# Exploring substitutions in a minibinder for a barstar family protein

The target is a barstar family protein from Cyanophyceae.

Target sequence: MVSVEIELAKINDWESFHECFAIAMGFPKFYGKNMNAWEDCMLDISRPTTQGMTKVAVPQGEDLVLILSDASEFLEQHMEIFTALLNSTANVNRAKISIPGASKILLLLV

Starting binder sequence: MIRFELGKDPSKSRVYDDDGSVSTDYTPDITPEPDKGIYRVIIVRTSDGTAPDRRWSFVIPKGAGDVVILLPIKPQ

Computed backbone of the complex, before any changes:
Amino acid sequence: MVSVEIELAKINDWESFHECFAIAMGFPKFYGKNMNAWEDCMLDISRPTTQGMTKVAVPQGEDLVLILSDASEFLEQHMEIFTALLNSTANVNRAKISIPGASKILLLLV
Amino acid sequence: MIRFELGKDPSKSRVYDDDGSVSTDYTPDITPEPDKGIYRVIIVRTSDGTAPDRRWSFVIPKGAGDVVILLPIKPQ
């Protein structure tokens, strides 16, 4: 299991959302800063090697845990961004449902 | 740590205990909010319907059925 902490308290708009994830996950410099690009990058994490778009990679048969700190406050202040994050996480997990050993994204709310 | 999984049908949603078994101690209380396109979820004690921790309350957009939510058991 691979864990990445996302400090939601540092996210106050879409720009900071994309910057926070790009830093935490190691998205490439050409990252388009939109949710389609976010999903593309997050799909790349389930490869068995580090060759790819993101620096974070998850071994086959293991999952990624996003540790979302201060999630209750974030939900209260930024429900729109929170629900978009959940929708995109679901899209990524759904795209992998038929791939044996593919990594899922789990959200830990702290 | 407990785990919540939203079913494609909300009535099929599950809460799992730390050992991976379906929880008998905790139940998901799911309220649709159609005007916002979300489900409001509160994980409550089965025995009395109270939430053990305010962080066990969150929302899930409709259509996000493949999301897995993890919640810490402690606050301590």

All structures and binding effects here are computed estimates that await experimental confirmation.

## Valine in place of Pro72

Problem: Would one expect valine in place of the binder's Pro72 to weaken binding?

Solution: Yes, weaker binding is expected. Both residues only graze target Leu108 and Leu109, but binder Phe58 loses target Leu109, and binder Val59 loses target Leu75 and Phe82. Proline's rigidity may help position them. The parent sequence, meaning the best design so far, changes only when a trial improves on it.

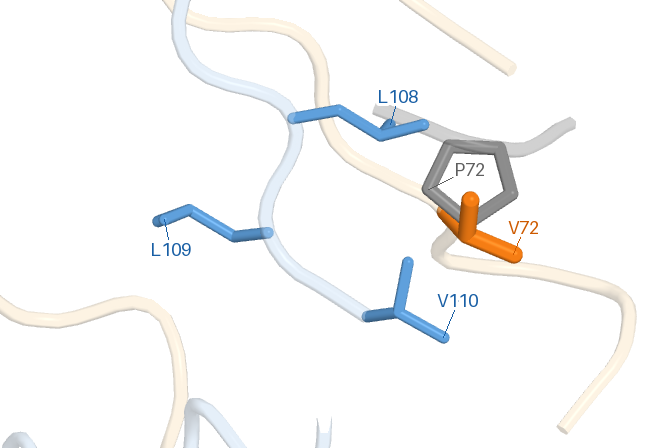
Valine (orange) in place of Pro72 (gray), with target Leu108, Leu109 and Val110 (blue). In every panel, a dashed line is a polar contact in that particular model; a bond that most other predictions lack is treated as absent in the text.

## Asparagine in place of Val68

Problem: Does asparagine in place of Val68 improve or spoil binding?

Solution: It is predicted to spoil it badly. This strand position still rests against target Leu106 and shares a backbone hydrogen bond with target Leu107, but binder Val59 and Val67 lose hydrophobic contacts. Asparagine, polar and less suited to strands, may unsettle the interface.

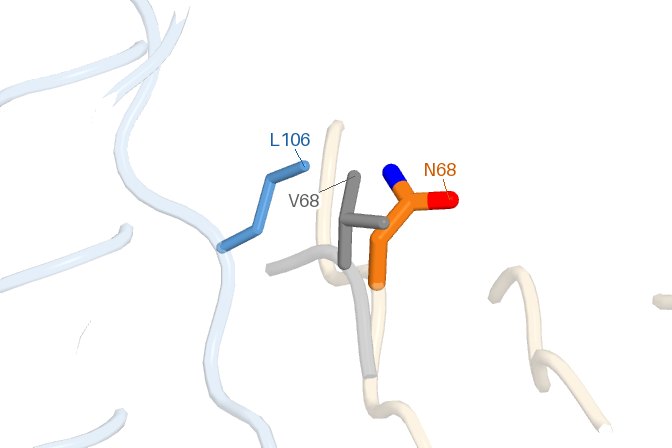
Asparagine in place of Val68, beside target Leu106.

## Asparagine in place of Leu70

Problem: With asparagine in place of Leu70, is binding tightened or loosened?

Solution: Greatly loosened, the prediction says. Leu70 nestles against target Val65, Leu106 and Leu108, while its backbone pairs with target Leu107 and Leu109. A polar amide probably suits this greasy patch poorly, though the variant cannot be placed reliably, so its contacts are unknown.

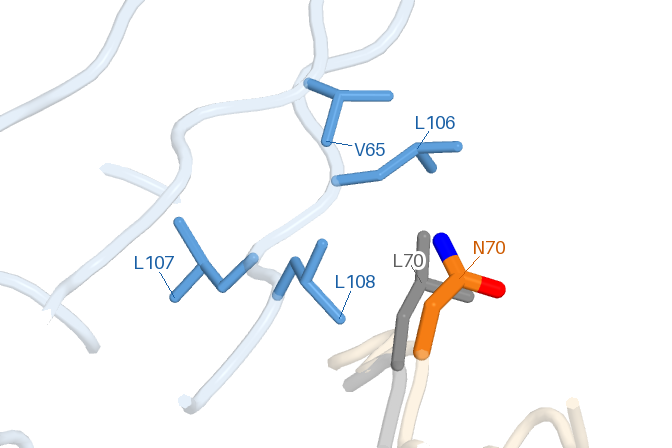
Asparagine in place of Leu70, overlaid on the parent's pose, with target Val65, Leu106, Leu107 and Leu108.

## Alanine in place of Asp66

Problem: Is binding impaired by alanine in place of Asp66?

Solution: Yes, modelled binding is severely impaired. The loop keeps its backbone hydrogen bond to target Asn93 but gives up aspartate's salt bridge and packing with target Arg94. A new backbone hydrogen bond from binder Ala64 to that arginine apparently cannot compensate.

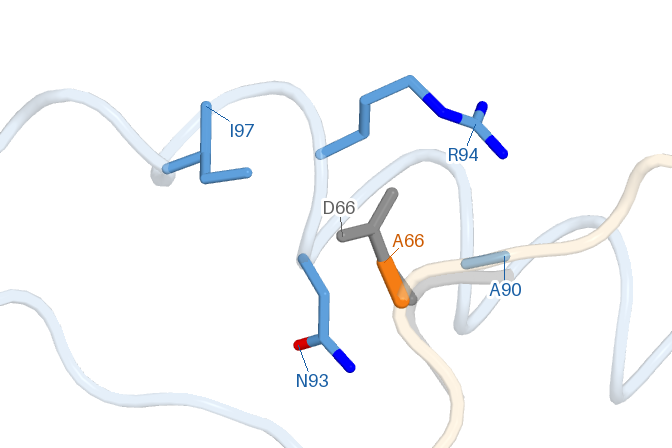
Alanine in place of Asp66, with target Ala90, Asn93, Arg94 and Ile97.

## Leucine in place of Arg55

Problem: How does the variant with leucine in place of Arg55 compare with the parent sequence?

Solution: Its predicted affinity falls far short. The loop arginine brushes target Ser72 and Val110, whereas leucine makes no lasting contact. Nearby packing rearranges: binder Trp56 reaches target Leu109, and binder Phe58 takes over target Leu75 and Phe82 from Val59. That arrangement may fit less well.

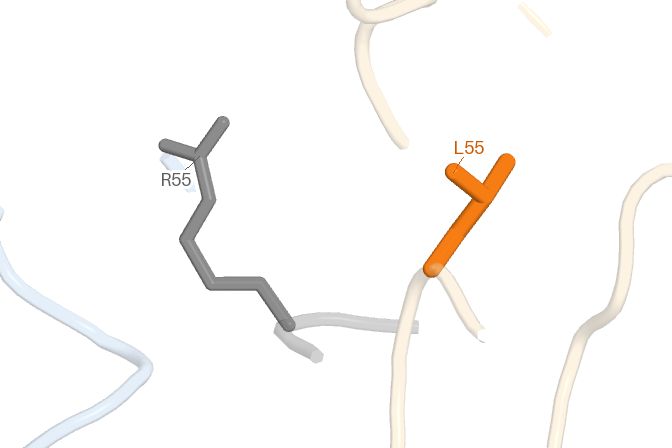
Leucine in place of Arg55, with the parent overlaid on the new pose.

## Threonine in place of Val68

Problem: Hypothetically, would threonine in place of Val68 leave this design worse at binding the target, or better?

Solution: Worse, as computed. Contacts with target Leu106 and Leu107 survive. The backbone hydrogen bond to target Arg94 moves from binder Gly63 to Ala64, and binder Asp66 stops packing against that arginine. Threonine adds polarity but keeps valine's branched shape, perhaps explaining why it costs less than asparagine.

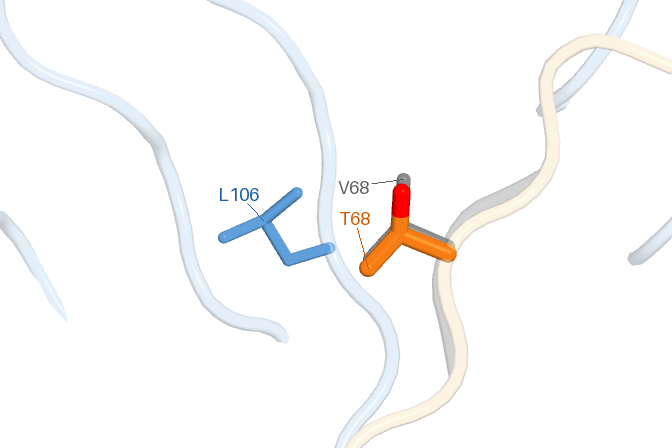
Threonine in place of Val68, beside target Leu106.

## Methionine in place of Val59

Problem: Should we anticipate weaker binding with methionine in place of Val59?

Solution: Yes, much weaker binding is anticipated. From its strand, valine meets Leu75, Met79 and Phe82 on the target's helical surface, while methionine retains only Met79. Despite a new salt bridge between binder Arg54 and target Glu76, the longer, flexible side chain seems a poor fit.

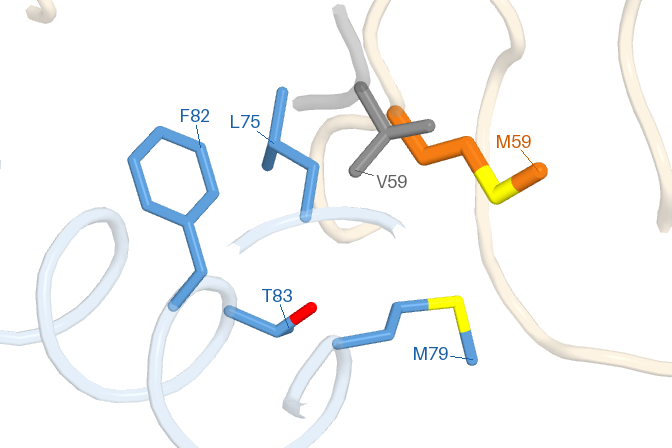
Methionine in place of Val59, with target Leu75, Met79, Phe82 and Thr83.

## Glutamine in place of Arg55

Problem: Does glutamine in place of Arg55 tend to help or hurt binding?

Solution: It is predicted to hurt. Where arginine only skims the surface, glutamine makes a backbone hydrogen bond to target Ser72 and leans on target Leu109 and Val110. These gains do not explain the decline; losing the positive charge may matter.

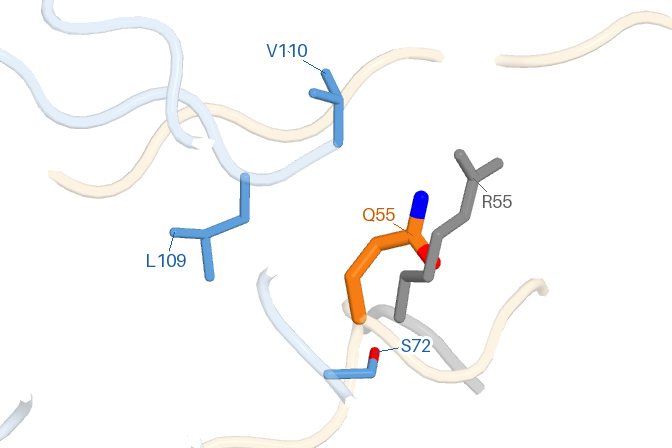
Glutamine in place of Arg55, with target Ser72, Leu109 and Val110.

## Threonine in place of Gly63

Problem: Does threonine in place of Gly63 tighten or loosen binding?

Solution: It tightens it, by the look of the prediction. This loop position keeps its backbone hydrogen bond to target Arg94 and adds a hydrogen bond to target Asn87, plausibly the source of the benefit. Binder Ala64 also gains target Leu86, while binder Val67 trades that leucine for target Leu107. Thr63 joins the parent sequence.

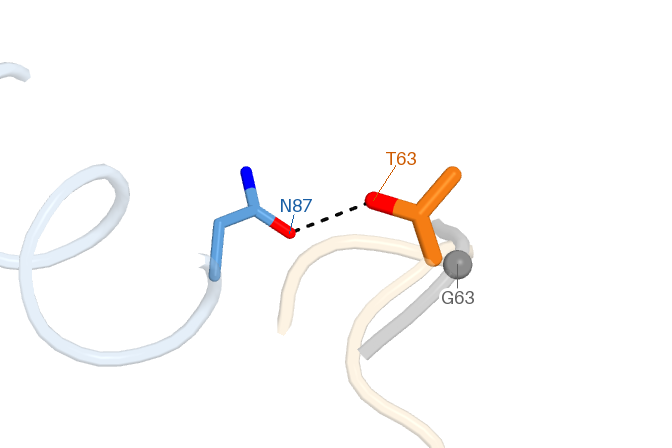
Threonine in place of Gly63, beside target Asn87.

## Glycine in place of Asp66

Problem: Is binding impaired by glycine in place of Asp66?

Solution: No, predicted binding is roughly preserved. The backbone hydrogen bond to target Asn93 remains, though the salt bridge and packing against target Ala90 and Arg94 disappear. Binder Ala64 and Gly65 gain backbone hydrogen bonds to target Asn87 and Arg94, respectively. Glycine may allow adjustments that alanine cannot, or Thr63, absent from the alanine trial, may cushion the loss. Asp66 stays.

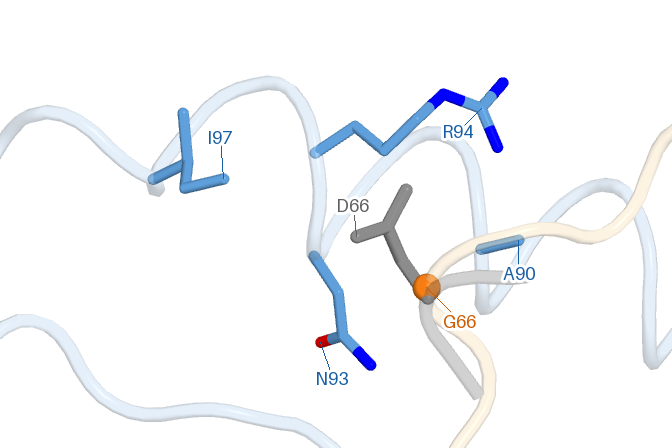
Glycine in place of Asp66, with target Ala90, Asn93, Arg94 and Ile97.

## Glutamate in place of Lys8

Problem: With glutamate in place of Lys8, how does the binder compare with the parent sequence?

Solution: It falls short in computed affinity. Neither loop residue holds a contact with the target, and binder Val67 regains target Leu86, so contacts leave this unexplained. The charge reversal might act at a distance.

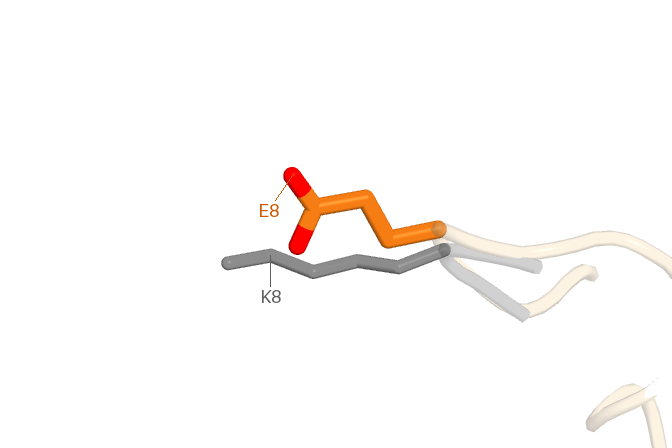
Glutamate in place of the binder's Lys8.

## Alanine in place of Leu71

Problem: Would alanine in place of Leu71 make this a better or worse binder?

Solution: Far worse, as modelled. Leucine presses against target Leu109 from the binder's pairing strand, whereas alanine scarcely reaches it. Binder Val59 and Ile60 also lose target Phe82 and Leu86, respectively, suggesting that leucine's bulk helps seat the wider interface.

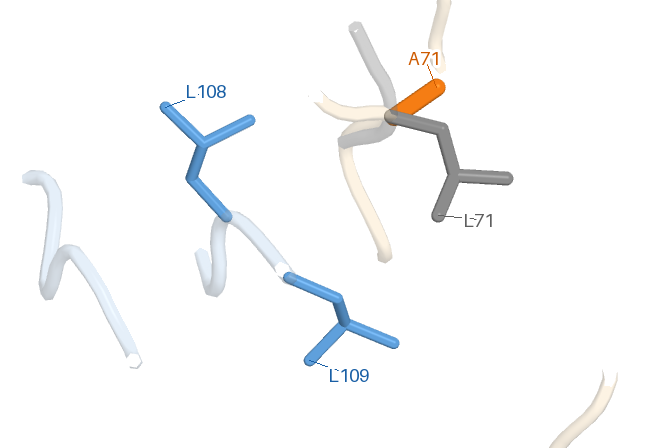
Alanine in place of Leu71, with target Leu108 and Leu109.

## Proline in place of Val59

Problem: Would one expect poorer binding with proline in place of Val59?

Solution: Yes, far poorer binding is expected. Proline keeps target Met79 and Phe82 but misses Leu75. Binder Ile60 and Ala64 lose target Leu86, and binder Thr63 loses its bond to target Asn87. Proline's constrained backbone, lacking an amide hydrogen, probably distorts the strand.

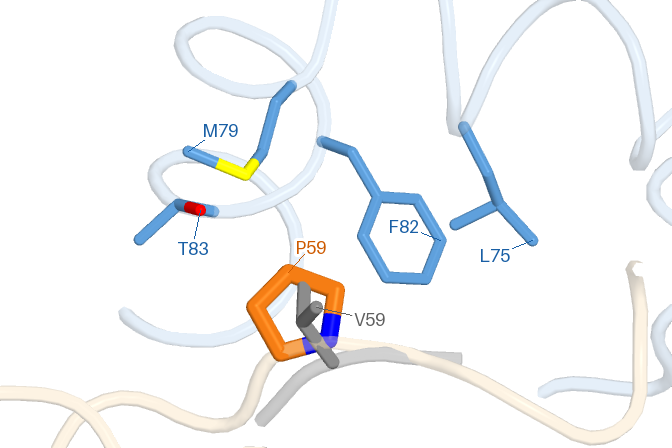
Proline in place of Val59, with target Leu75, Met79, Phe82 and Thr83.

## Glutamine in place of Arg55, alongside Thr63

Problem: With Thr63 present, does glutamine in place of Arg55 improve or spoil binding?

Solution: It is again predicted to spoil it. In this parent sequence, arginine lies against target Val110, while glutamine finds no stable partner. Arginine's length or charge may be useful in both backgrounds.

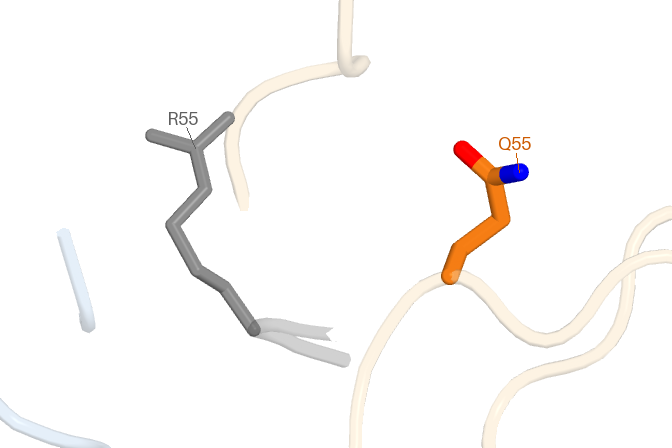
Glutamine in place of Arg55, with the parent overlaid on the new pose.

## Valine in place of Phe58

Problem: With valine in place of Phe58, is binding tightened or loosened?

Solution: Sharply loosened, according to the prediction. Valine keeps this strand position's contact with target Leu109 and picks up target Phe82, which binder Val59 loses. Binder Arg54 gains a salt bridge to target Glu76. Contacts alone explain little, but valine may leave space that the aromatic ring fills.

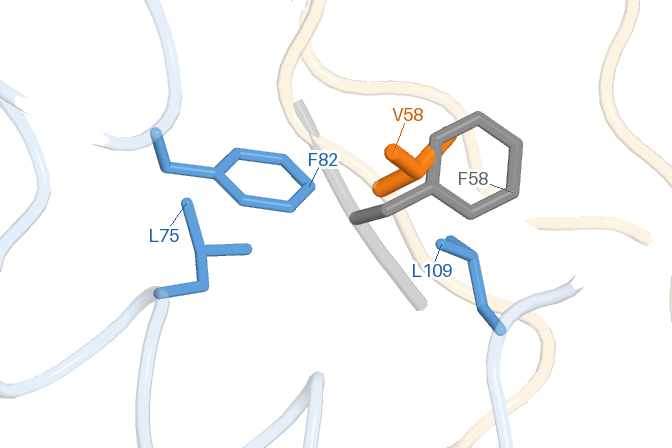
Valine in place of Phe58, with target Leu75, Phe82 and Leu109.

## Aspartate in place of Thr63

Problem: Does aspartate in place of Thr63 impair binding?

Solution: Yes, computed binding suffers greatly. The hydrogen bonds to target Asn87 and Arg94 vanish, leaving only a glancing contact with the arginine, and binder Ala64 and Val67 lose some packing. Even near a positive charge, this site seems to prefer a neutral hydroxyl to a carboxylate.

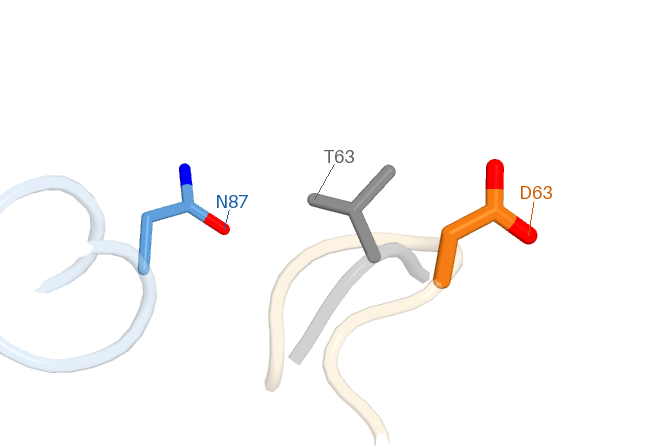
Aspartate in place of Thr63, beside target Asn87.

## Threonine in place of Ile73

Problem: How does the variant with threonine in place of Ile73 compare with the parent sequence?

Solution: It outperforms the parent in predicted affinity. Neither loop residue engages the target consistently, so direct contacts offer no explanation. A polar side chain may simply suit this loop better. Thr73 is carried forward.

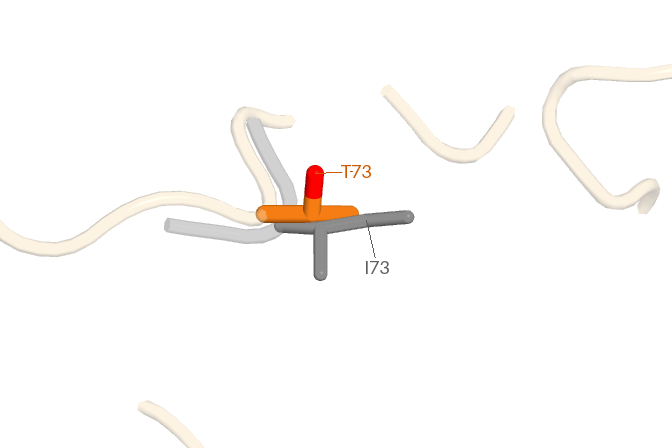
Threonine in place of the binder's Ile73.

## Threonines in place of Gly63 and Ile73

The best design carries both threonines. It is predicted to bind far better than the starting design, and its interface is modelled with confidence.

Final binder sequence: MIRFELGKDPSKSRVYDDDGSVSTDYTPDITPEPDKGIYRVIIVRTSDGTAPDRRWSFVIPKTAGDVVILLPTKPQ

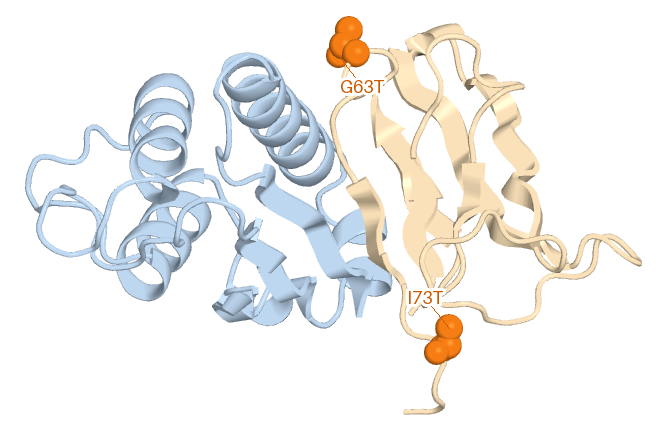
The final complex, with the target pale blue, the binder pale orange, and binder Thr63 and Thr73 as orange spheres.

## What this target wants from a binder

The predictions favor a hydrophobic binder strand, Val68 through Leu71, paired with the target's Leu106 to Leu109 strand. Valine suits position 68, and full-sized leucines suit 70 and 71. Another binder strand, Phe58 through Pro61, covers target Leu109 and the helical surface around Phe82 and Leu86, with an aromatic ring preferred at 58 and compact valine at 59.

In the binder's connecting loop, threonine is favored at 63, hydrogen bonding to target Asn87. Aspartate at 66 pairs with target Arg94, although glycine does about as well alongside Thr63. For less evident reasons, the predictions also prefer binder Arg55, Lys8 and Thr73.

They disfavor polar residues at binder positions 68 and 70, smaller side chains at 58 and 71, methionine or proline at 59, aspartate at 63, alanine at 66 and valine at 72.